Substitutions in an antibody Fv modelled against an aminoacyl-tRNA synthetase anticodon-binding domain protein

The target is an aminoacyl-tRNA synthetase class I anticodon-binding domain-containing protein from Pseudomonadota.

Target sequence: MVLSCDSLFADKINYDEASAGKFLKNEIISPLEDVVDSLRESDWNQESISEALKSVCEKHEIGFGKIGQPIRIAVTGGTQSPSIDQTLILLDQETVVDRIDAAIEYIKENSNEET

Starting Fv, numbered sequentially along the heavy (H:) and light (L:) chains: VH: QVQLQESGPGLVKPSETLSLTCTVSGGSSSSSTRNWGWIRQPPGKGLEWIGSIYKDGITVYNPSLKSRVTISVDTSKNQFSLKMNSMTAADTAVYYCARVRVRKSYNNGLPYLAYFDYWGQGTLVTVSS VL: QSALTQPPSVSGAPGQRVAISCTGSSADFGAGNEVHWYQQLPRTAPKLLIYGNSRRASGVPDRFSGSQSGTSASLVITGLQPEDEADYFCQSFLISTGVVVFGTGTKVTVL

The predicted pose of the binder on its target:
Amino acid sequence: MVLSCDSLFADKINYDEASAGKFLKNEIISPLEDVVDSLRESDWNQESISEALKSVCEKHEIGFGKIGQPIRIAVTGGTQSPSIDQTLILLDQETVVDRIDAAIEYIKENSNEET
Amino acid sequence: QVQLQESGPGLVKPSETLSLTCTVSGGSSSSSTRNWGWIRQPPGKGLEWIGSIYKDGITVYNPSLKSRVTISVDTSKNQFSLKMNSMTAADTAVYYCARVRVRKSYNNGLPYLAYFDYWGQGTLVTVSS
Amino acid sequence: QSALTQPPSVSGAPGQRVAISCTGSSADFGAGNEVHWYQQLPRTAPKLLIYGNSRRASGVPDRFSGSQSGTSASLVITGLQPEDEADYFCQSFLISTGVVVFGTGTKVTVL
């Protein structure tokens, strides 16, 4: 699997609309906020990242696939990449945190929370 | 782990300009820190936000201080600074630098949420003749 | 710029529950203007405690909780401990102007 050059260097990630519509939903906001909190405090290596993500899944009683695709979309714009921990280590910690935060804001802004 | 350390004079004469520097250290050498703030606290009193500088170079200042405050960044030295003109005794305070964590609107990229997730230890600045 | 209003002090015995209010205008609270809380132990710098109305910062015990409704926010400490004696400040960020507003501060005394 090869990440697109644009996703590796972009400040803002353009999401695949079909993937975002499927996976970037309101129910994933709280798990993603915990992911951000955990990754900000994590050592930046594959083992620590994987453990942080597993901890969030245990806390929320969800399977890893429930956060994996939203995170992949947040970081790359799509659903095709190596394993999450391998994908995230290619970027610096602050970039990963910022892209997940942006996905959370995307969900909030595209939610019909008020009419 | 990121560390913030304020430096500058502890004593400033009335009407002179305060100049403080905050040095950012720690964390990965490949990490950049992007949004910064200055907050002060007069002895025995509450917190007063002075201003913030964002990654894109936009500064926002407390409206009551705006006319005499400048915040700037020197990325080559991993520092940011505060300059405050026309100091008076009322400006005696502990001055803190802090990292601002922001969330930005996905659609327009503007800060939507901002808070201070990491603080320096503070430096007392006394304004006295 | 006006401050958010907090009670000047609250007190409780160890093990008790205390609540700290933070009150502002509708401009200070509303969609997108969330409240954050800081703990300042004696002679130390402030430390982030709660952000986004209710999310605890790393390492903050679950006896600290926050909420926001209307023009008011609340920080609650359950199971009060002697080390919780500190000053507590709320803070908002005004989306329309980018201005940061702190609360007036509350001293928590543990009896």

All structures and effects on binding here are computed predictions, not measurements.

The first mutant carries L:G98Q in CDR-L3, where the glycine has no lasting contact with the target. The substitution is computed to be unfavorable, and the starting design remains the parent. The mutant cannot be placed on the target with confidence, so there are no new contacts to explain the result.

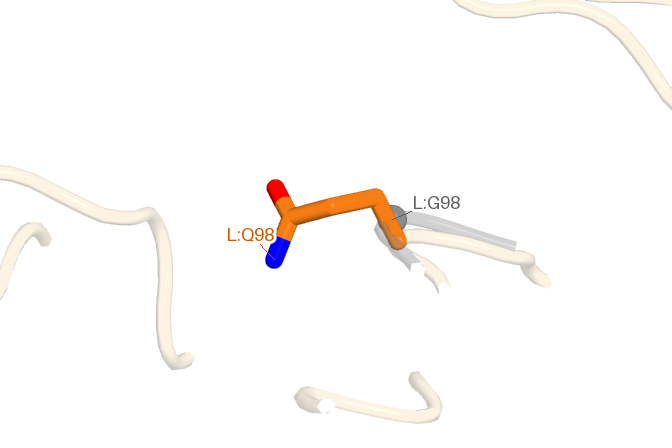
L:G98Q, with no target residue near enough to draw; in the close-ups, old side chains are gray, new ones orange and target residues blue. Throughout, dashed lines are the polar contacts of just the one model drawn; a bond that most other predictions lack is treated as absent in the text.

H:N108T replaces a CDR-H3 asparagine that makes no consistent contact with the target. Computed binding goes up, and this mutant becomes the parent. The threonine also stays clear of the target. Its branched side chain may restrict the loop to a useful shape, but the contacts offer no explanation.

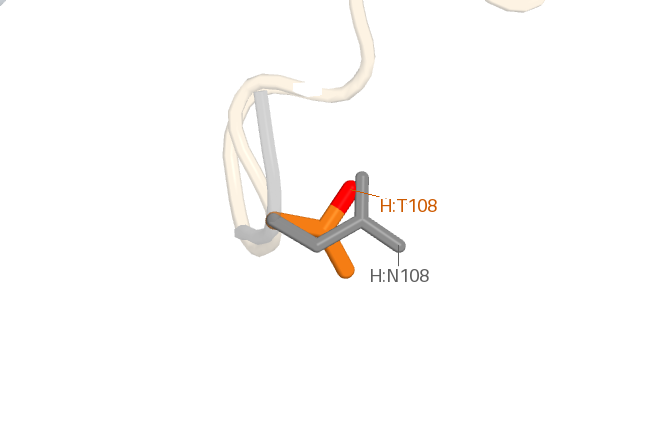
H:N108T, with no target residue within drawing range.

H:R101K and H:R103Y change two CDR-H3 arginines together. H:Arg101 forms a salt bridge with target Asp101 and lies against Arg40, despite their like charges. H:Arg103 pairs with target Glu33, Asp101 and Glu105, close to Lys108. The combination is computed to be unfavorable and is dropped. The Fv binds in a different pose, with H:Lys101 pairing with target Asp98, and H:Tyr103 hydrogen bonding to Asp101 and resting against it, Ala102 and Glu105. A neutral tyrosine cannot replace the salt bridges to this acidic cluster, which is a plausible cost, though the two substitutions cannot be separated.

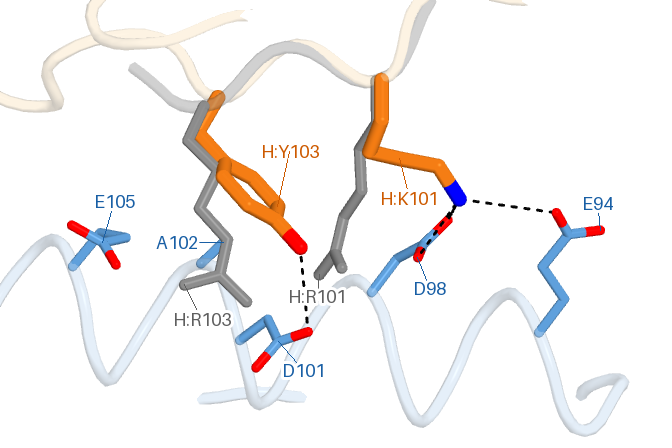
H:R101K and H:R103Y, shown with target Glu94, Asp98, Asp101, Ala102 and Glu105.

The next mutant combines H:S30Y in CDR-H1 with H:N107L in CDR-H3. H:Ser30 does not engage the target, while H:Asn107 sits against Glu109 and hydrogen bonds to it through both backbone and side chain. Computed binding goes down, so the parent stays. H:Tyr30 finds no partner. H:Leu107 keeps the backbone bond and the packing but has no polar group for the side-chain bond, and H:Tyr106 loses its packing against target Glu105. A hydrocarbon probably suits the Glu109 carboxylate less well than an amide does, although H:S30Y may contribute.

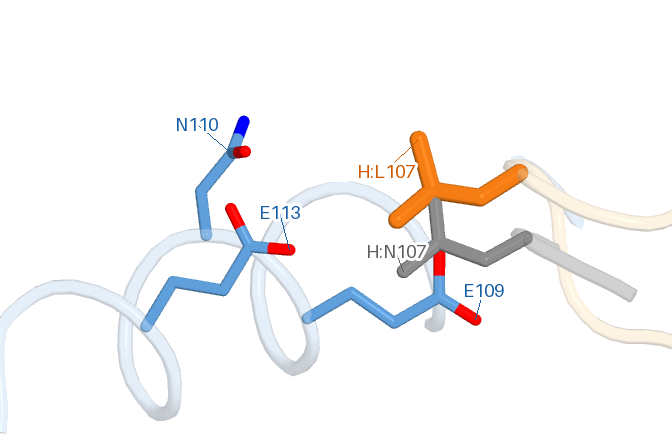
H:N107L, shown with target Glu109, Asn110 and Glu113.

H:S31H and H:T33G both fall in CDR-H1, where H:Ser31 has no regular target contact and H:Thr33 only grazes Glu94. Computed binding is essentially unchanged, and neither is kept. The histidine finds no contact, the glycine still grazes Glu94, and H:Asp56 picks up a hydrogen bond to target Ser7. These side chains at the edge of the interface seem to contribute little.

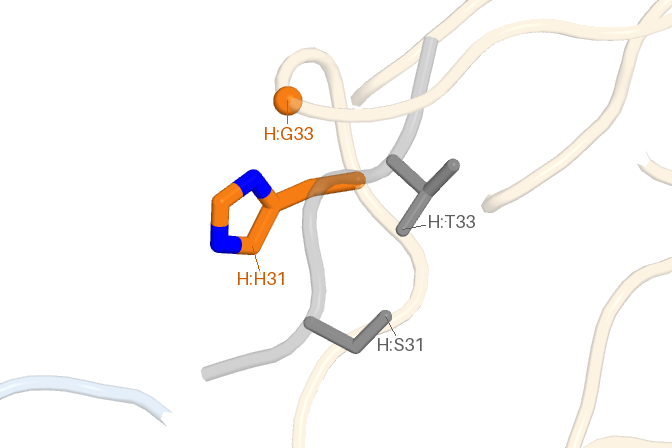
H:S31H and H:T33G, with no target residue close enough to show.

H:D117E lengthens an acidic CDR-H3 side chain that rests against target Arg40 and forms a salt bridge with it. The substitution is computed to be neutral, and the parent keeps its aspartate. The glutamate retains the salt bridge, though not the packing, which suggests that charge matters more here than exact length.

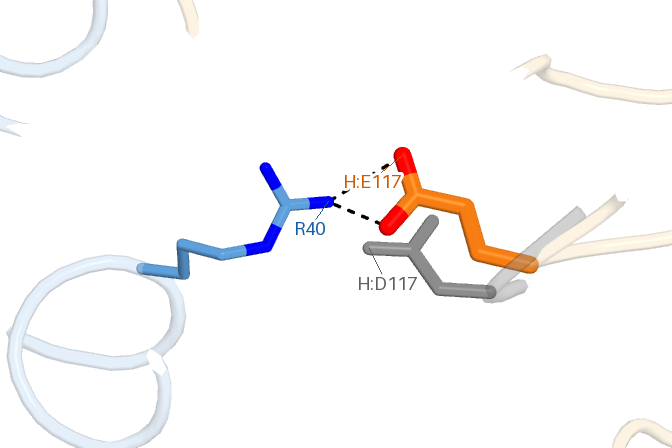
H:D117E, shown with target Arg40.

H:Y106H alters a CDR-H3 tyrosine that nestles among target Lys12, Tyr15, Ala102, Glu105 and Tyr106. It also hydrogen bonds to the backbone of Ile13 and, through its own backbone, to Lys12 and Glu109. This substitution is computed to be unfavorable and is set aside. The histidine keeps the Ile13 bond and the packing against Tyr15, Ala102 and Tyr106, but it loses Lys12, and its backbone now bonds to Glu105. Its neighbors suffer too: H:Arg103 loses the salt bridge to Glu105, H:Ser105 its hydrogen bond to Glu109, and H:Asn107 its backbone bond to Glu109. New contacts from H:Tyr118 to Glu41 and from L:Glu34 to Lys108 do not make up the difference. The large tyrosine ring probably fills this niche better and holds the surrounding loop in register.

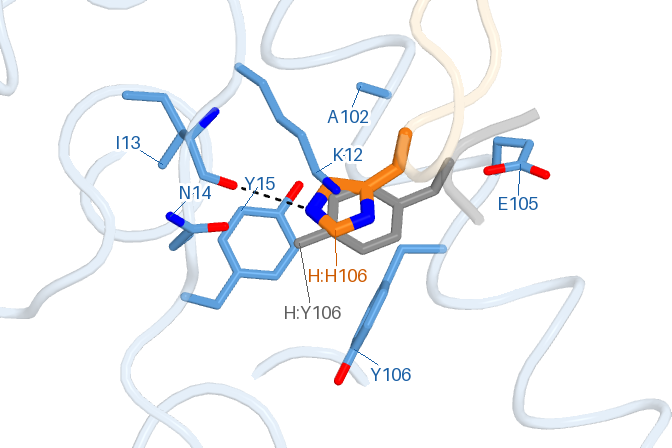
H:Y106H, shown with target Lys12, Ile13, Asn14, Tyr15, Ala102, Glu105 and Tyr106.

H:V60L in CDR-H2 is paired with a second use of L:G98Q. Neither original residue has a lasting contact with the target. The pair is computed to be favorable, and both pass into the parent. The new side chains make no steady contact either, but the pose shifts, bringing H:Ile58 against target Leu3 and breaking the salt bridge between L:Arg55 and Glu33. The effect is presumably indirect. L:G98Q lowered computed binding on its own, but that was before H:N108T, so the gain cannot be assigned to H:V60L alone.

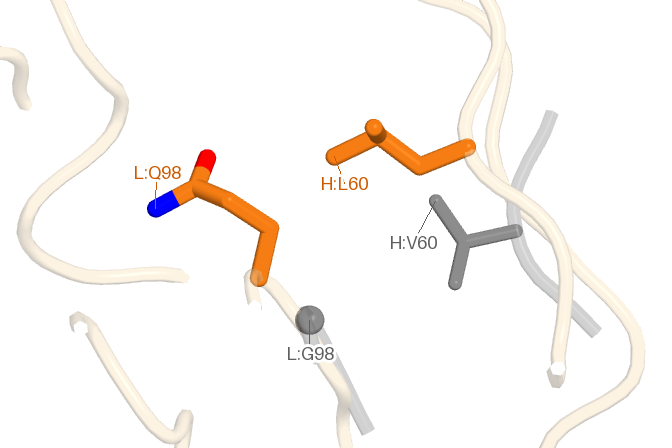
H:V60L and L:G98Q, with no target residue near enough to draw.

H:S28G in CDR-H1 comes with H:D117N. The serine brushes target Arg40, Ser42 and Gln93, and the aspartate is the salt-bridge partner of Arg40. Computed binding goes down sharply, and the pair is discarded. H:Gly28 loses touch with the target, and H:Asn117 only skims Arg40. Since glutamate was tolerated at H:117, loss of the negative charge is a likely cause, especially with H:Arg101 also close to target Arg40. A more flexible CDR-H1 could share the blame.

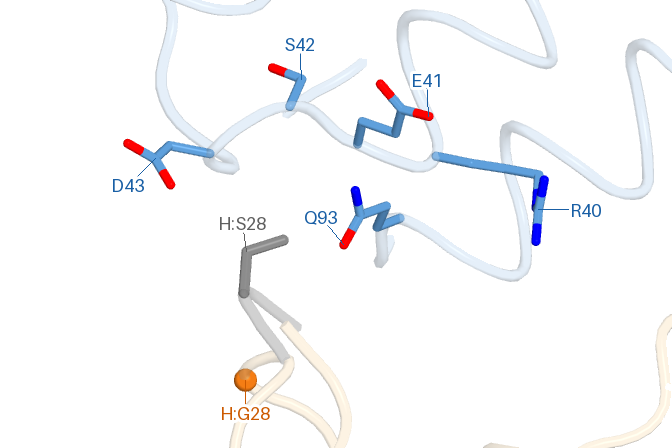
H:S28G, shown with target Arg40, Glu41, Ser42, Asp43 and Gln93.

Another mutant joins H:S29L, at a CDR-H1 serine with no regular contact, to H:Y106R, at the tyrosine seated among target Lys12, Tyr15, Ala102 and Tyr106. It is computed to be strongly unfavorable and is not kept. No reliable pose emerges. A flexible, charged arginine is probably a poor substitute for the ring in this partly aromatic niche, in line with the histidine result, though H:S29L is not tested separately.

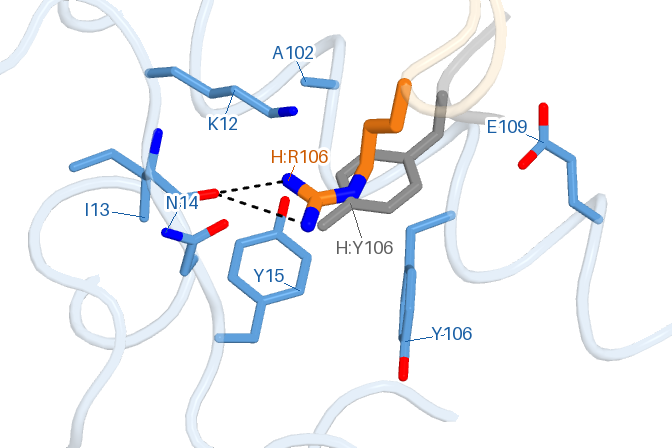
H:Y106R, shown with target Lys12, Ile13, Asn14, Tyr15, Ala102, Tyr106 and Glu109.

H:R103N and H:L110Y are both in CDR-H3. The arginine bridges to target Glu33, Asp101 and Glu105, and the leucine leans on Leu8. Computed binding goes down steeply, leaving the parent in place. The position of the mutant on the target is uncertain. Asparagine lacks the charge and reach to span the acidic cluster, and tyrosine may be too bulky beside Leu8. Either could account for the loss.

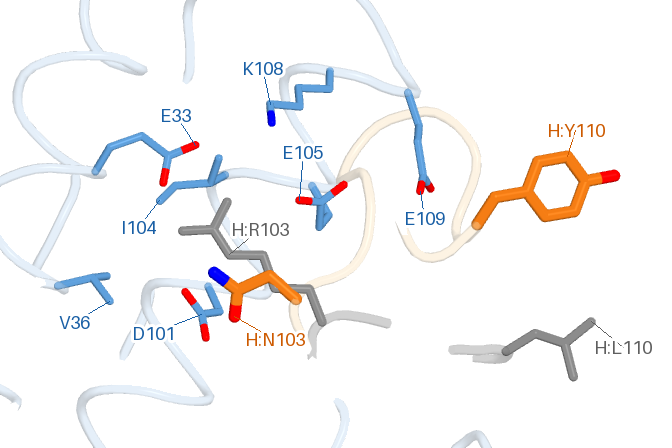
H:R103N and H:L110Y, shown with target Glu33, Val36, Asp101, Ile104, Glu105, Lys108 and Glu109.

H:S28D and H:K104R change residues with only glancing contacts, the serine with target Arg40, Ser42 and Gln93 and the CDR-H3 lysine with Glu105. Computed binding holds about level, and the parent is unchanged. H:Asp28 brushes Asp92 and Gln93, H:Arg104 brushes Leu8 and Glu105, and L:Ser58 gains a hydrogen bond to Glu41. Both positions remain peripheral, which probably explains the tolerance.

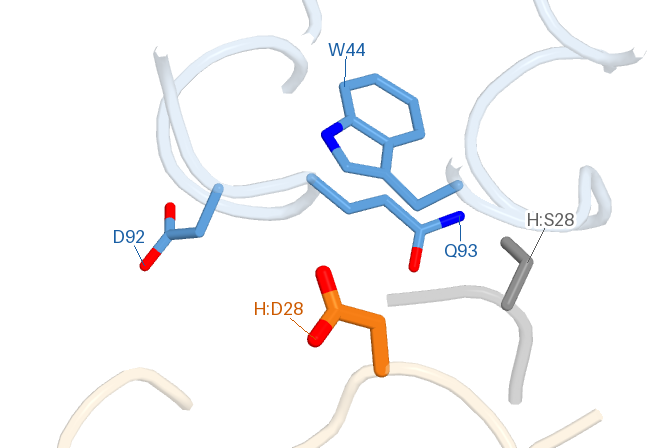
H:S28D, shown with target Trp44, Asp92 and Gln93.

H:G109V and H:L110I are neighbors in CDR-H3, where the glycine lightly touches target Leu8 and Phe9 and the leucine rests on Leu8. Together they are computed to be highly unfavorable, and neither goes forward. The prediction settles on no dependable pose. Adjacent beta-branched residues may prevent a turn that glycine allows, so added hydrophobicity need not help even beside a hydrophobic patch.

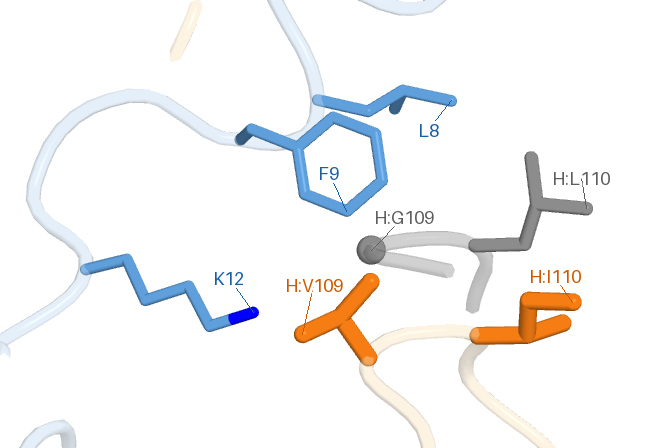
H:G109V and H:L110I, shown with target Leu8, Phe9 and Lys12.

H:R101Y, on its own, replaces the arginine that lies along target Arg40 and pairs with Asp101. Computed binding goes down by a wide margin, and the arginine stays. The tyrosine still lies against Arg40 but offers Asp101 only a hydrogen bond. The pose shifts, and H:Ile58 leaves Leu3. The salt bridge appears to be worth more than relief from the nearby like charge. The earlier mutant with lysine here also lacked this bridge to Asp101.

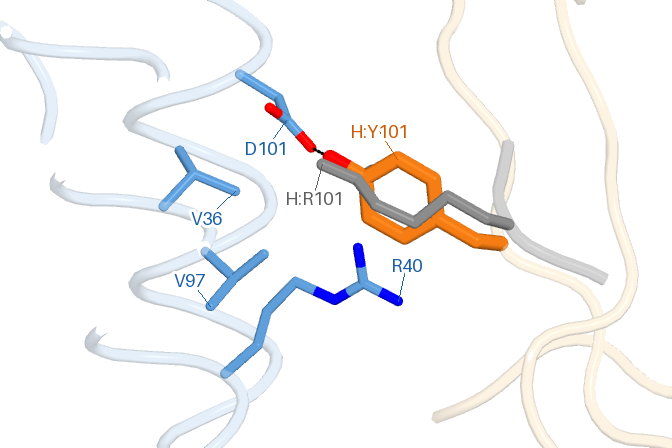
H:R101Y, shown with target Val36, Arg40, Val97 and Asp101.

H:S29D is combined with H:L110G. The serine has no steady partner, and the leucine contacts target Leu8. The mutant is computed to be very unfavorable and is dropped. It has no trustworthy pose. Glycine removes the side chain that meets Leu8 and may loosen the loop. Every mutant that replaces H:Leu110 fares badly, but each has a second substitution, so the importance of the leucine remains an inference.

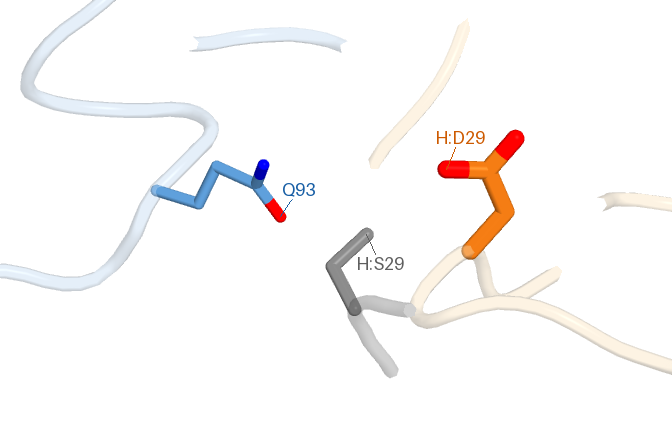
H:S29D, shown with target Gln93.

H:Y54F in CDR-H2 and H:Y112T in CDR-H3 replace two tyrosines. H:Tyr54 has no consistent target contact, while H:Tyr112 lies against Glu105. Computed binding goes up substantially, and this mutant becomes the parent. H:Phe54 stays off the target, whereas H:Thr112 keeps the packing against Glu105 and adds a hydrogen bond to it. L:Tyr51 now presses against Asp37, and L:Arg55 regains its salt bridge to Glu33. Meanwhile H:Arg34 loses its packing against Glu94, H:Ile58 leaves Leu3, and H:Arg103 gives up its salt bridge to Asp101. A short side chain with a well-placed hydroxyl may suit Glu105 and let the light chain seat better, but H:Y54F could also contribute.

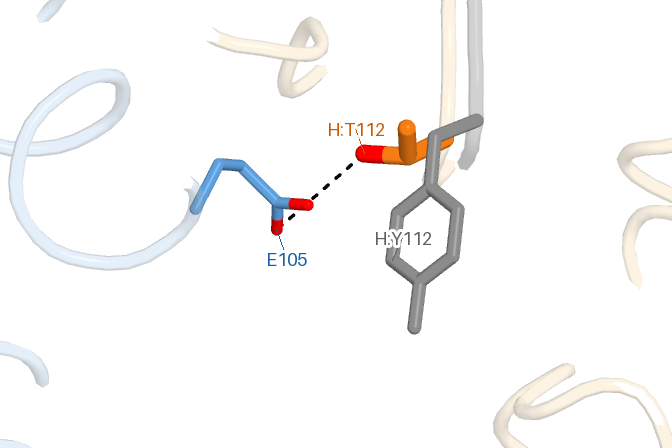
H:Y112T, shown with target Glu105.

H:Y106E puts an acid in place of the tyrosine that contacts target Lys12, Ile13, Tyr15, Ala102, Tyr106 and Glu109. The substitution is computed to be strongly unfavorable, and the parent stands. The mutant cannot be positioned with confidence. Like the other replacements here, glutamate lacks the large ring, and its charge is probably repelled by nearby Glu105 and Glu109.

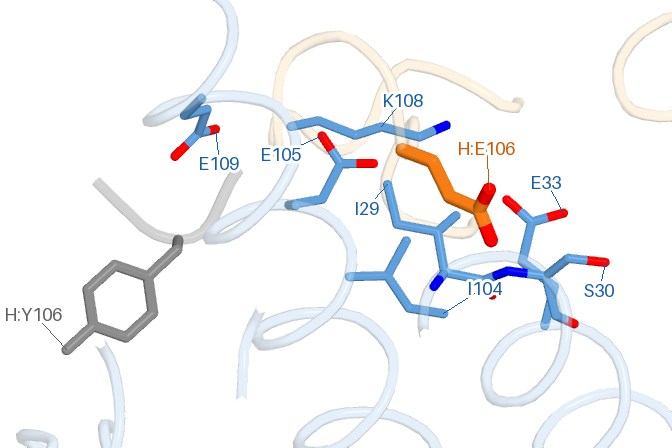
H:Y106E, shown with target Ile29, Ser30, Glu33, Ile104, Glu105, Lys108 and Glu109.

The best design carries H:Y54F, H:V60L, H:N108T, H:Y112T and L:G98Q. Its computed binding is far above that of the starting Fv, and its interface is predicted with confidence.

Final sequence: VH: QVQLQESGPGLVKPSETLSLTCTVSGGSSSSSTRNWGWIRQPPGKGLEWIGSIFKDGITLYNPSLKSRVTISVDTSKNQFSLKMNSMTAADTAVYYCARVRVRKSYNTGLPTLAYFDYWGQGTLVTVSS VL: QSALTQPPSVSGAPGQRVAISCTGSSADFGAGNEVHWYQQLPRTAPKLLIYGNSRRASGVPDRFSGSQSGTSASLVITGLQPEDEADYFCQSFLISTQVVVFGTGTKVTVL

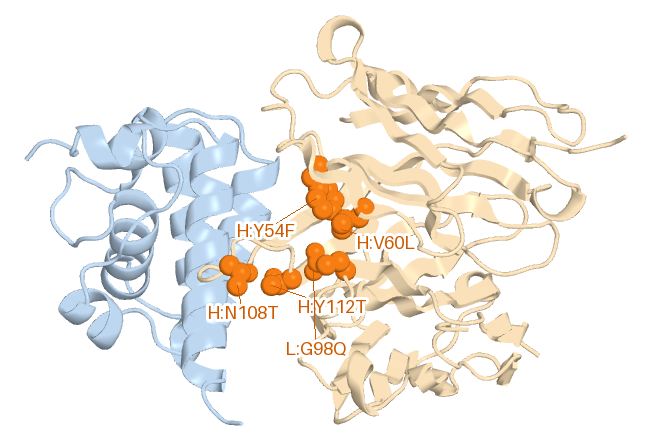
The whole final complex, with the target pale blue, the Fv pale orange and the side chains that differ from the start as orange spheres.

The predictions favor a binder that meets the acidic helices of this target with long, positive side chains. H:Arg101 pairs with Asp101, H:Arg103 with Glu33 and Glu105, and L:Arg55 with Glu33, Asp34 and Asp37. In the final model, H:Lys55 also pairs with Glu94 and Asp98, and H:Arg99 with Glu41, though neither is varied, nor is L:Arg55. The basic residues of the target call for acids, with aspartate or glutamate at H:117 opposite Arg40 and L:Glu34 opposite Lys108.

They also favor tyrosine at H:106, in the niche between the Lys12 to Tyr15 loop and target Ala102 and Tyr106. Around it belong small hydrogen-bonding side chains, H:Ser105 and H:Asn107 for Glu109 and H:Thr112 for Glu105. Changes to avoid are replacing that tyrosine, removing the charge at H:101, H:103 or H:117, placing a hydrophobic residue at H:107, and disturbing H:Gly109 and H:Leu110, although several of these cautions rest on paired substitutions. The CDR-H1 changes bring no computed gain, while positions with no direct contact, such as H:108, can still raise predicted binding.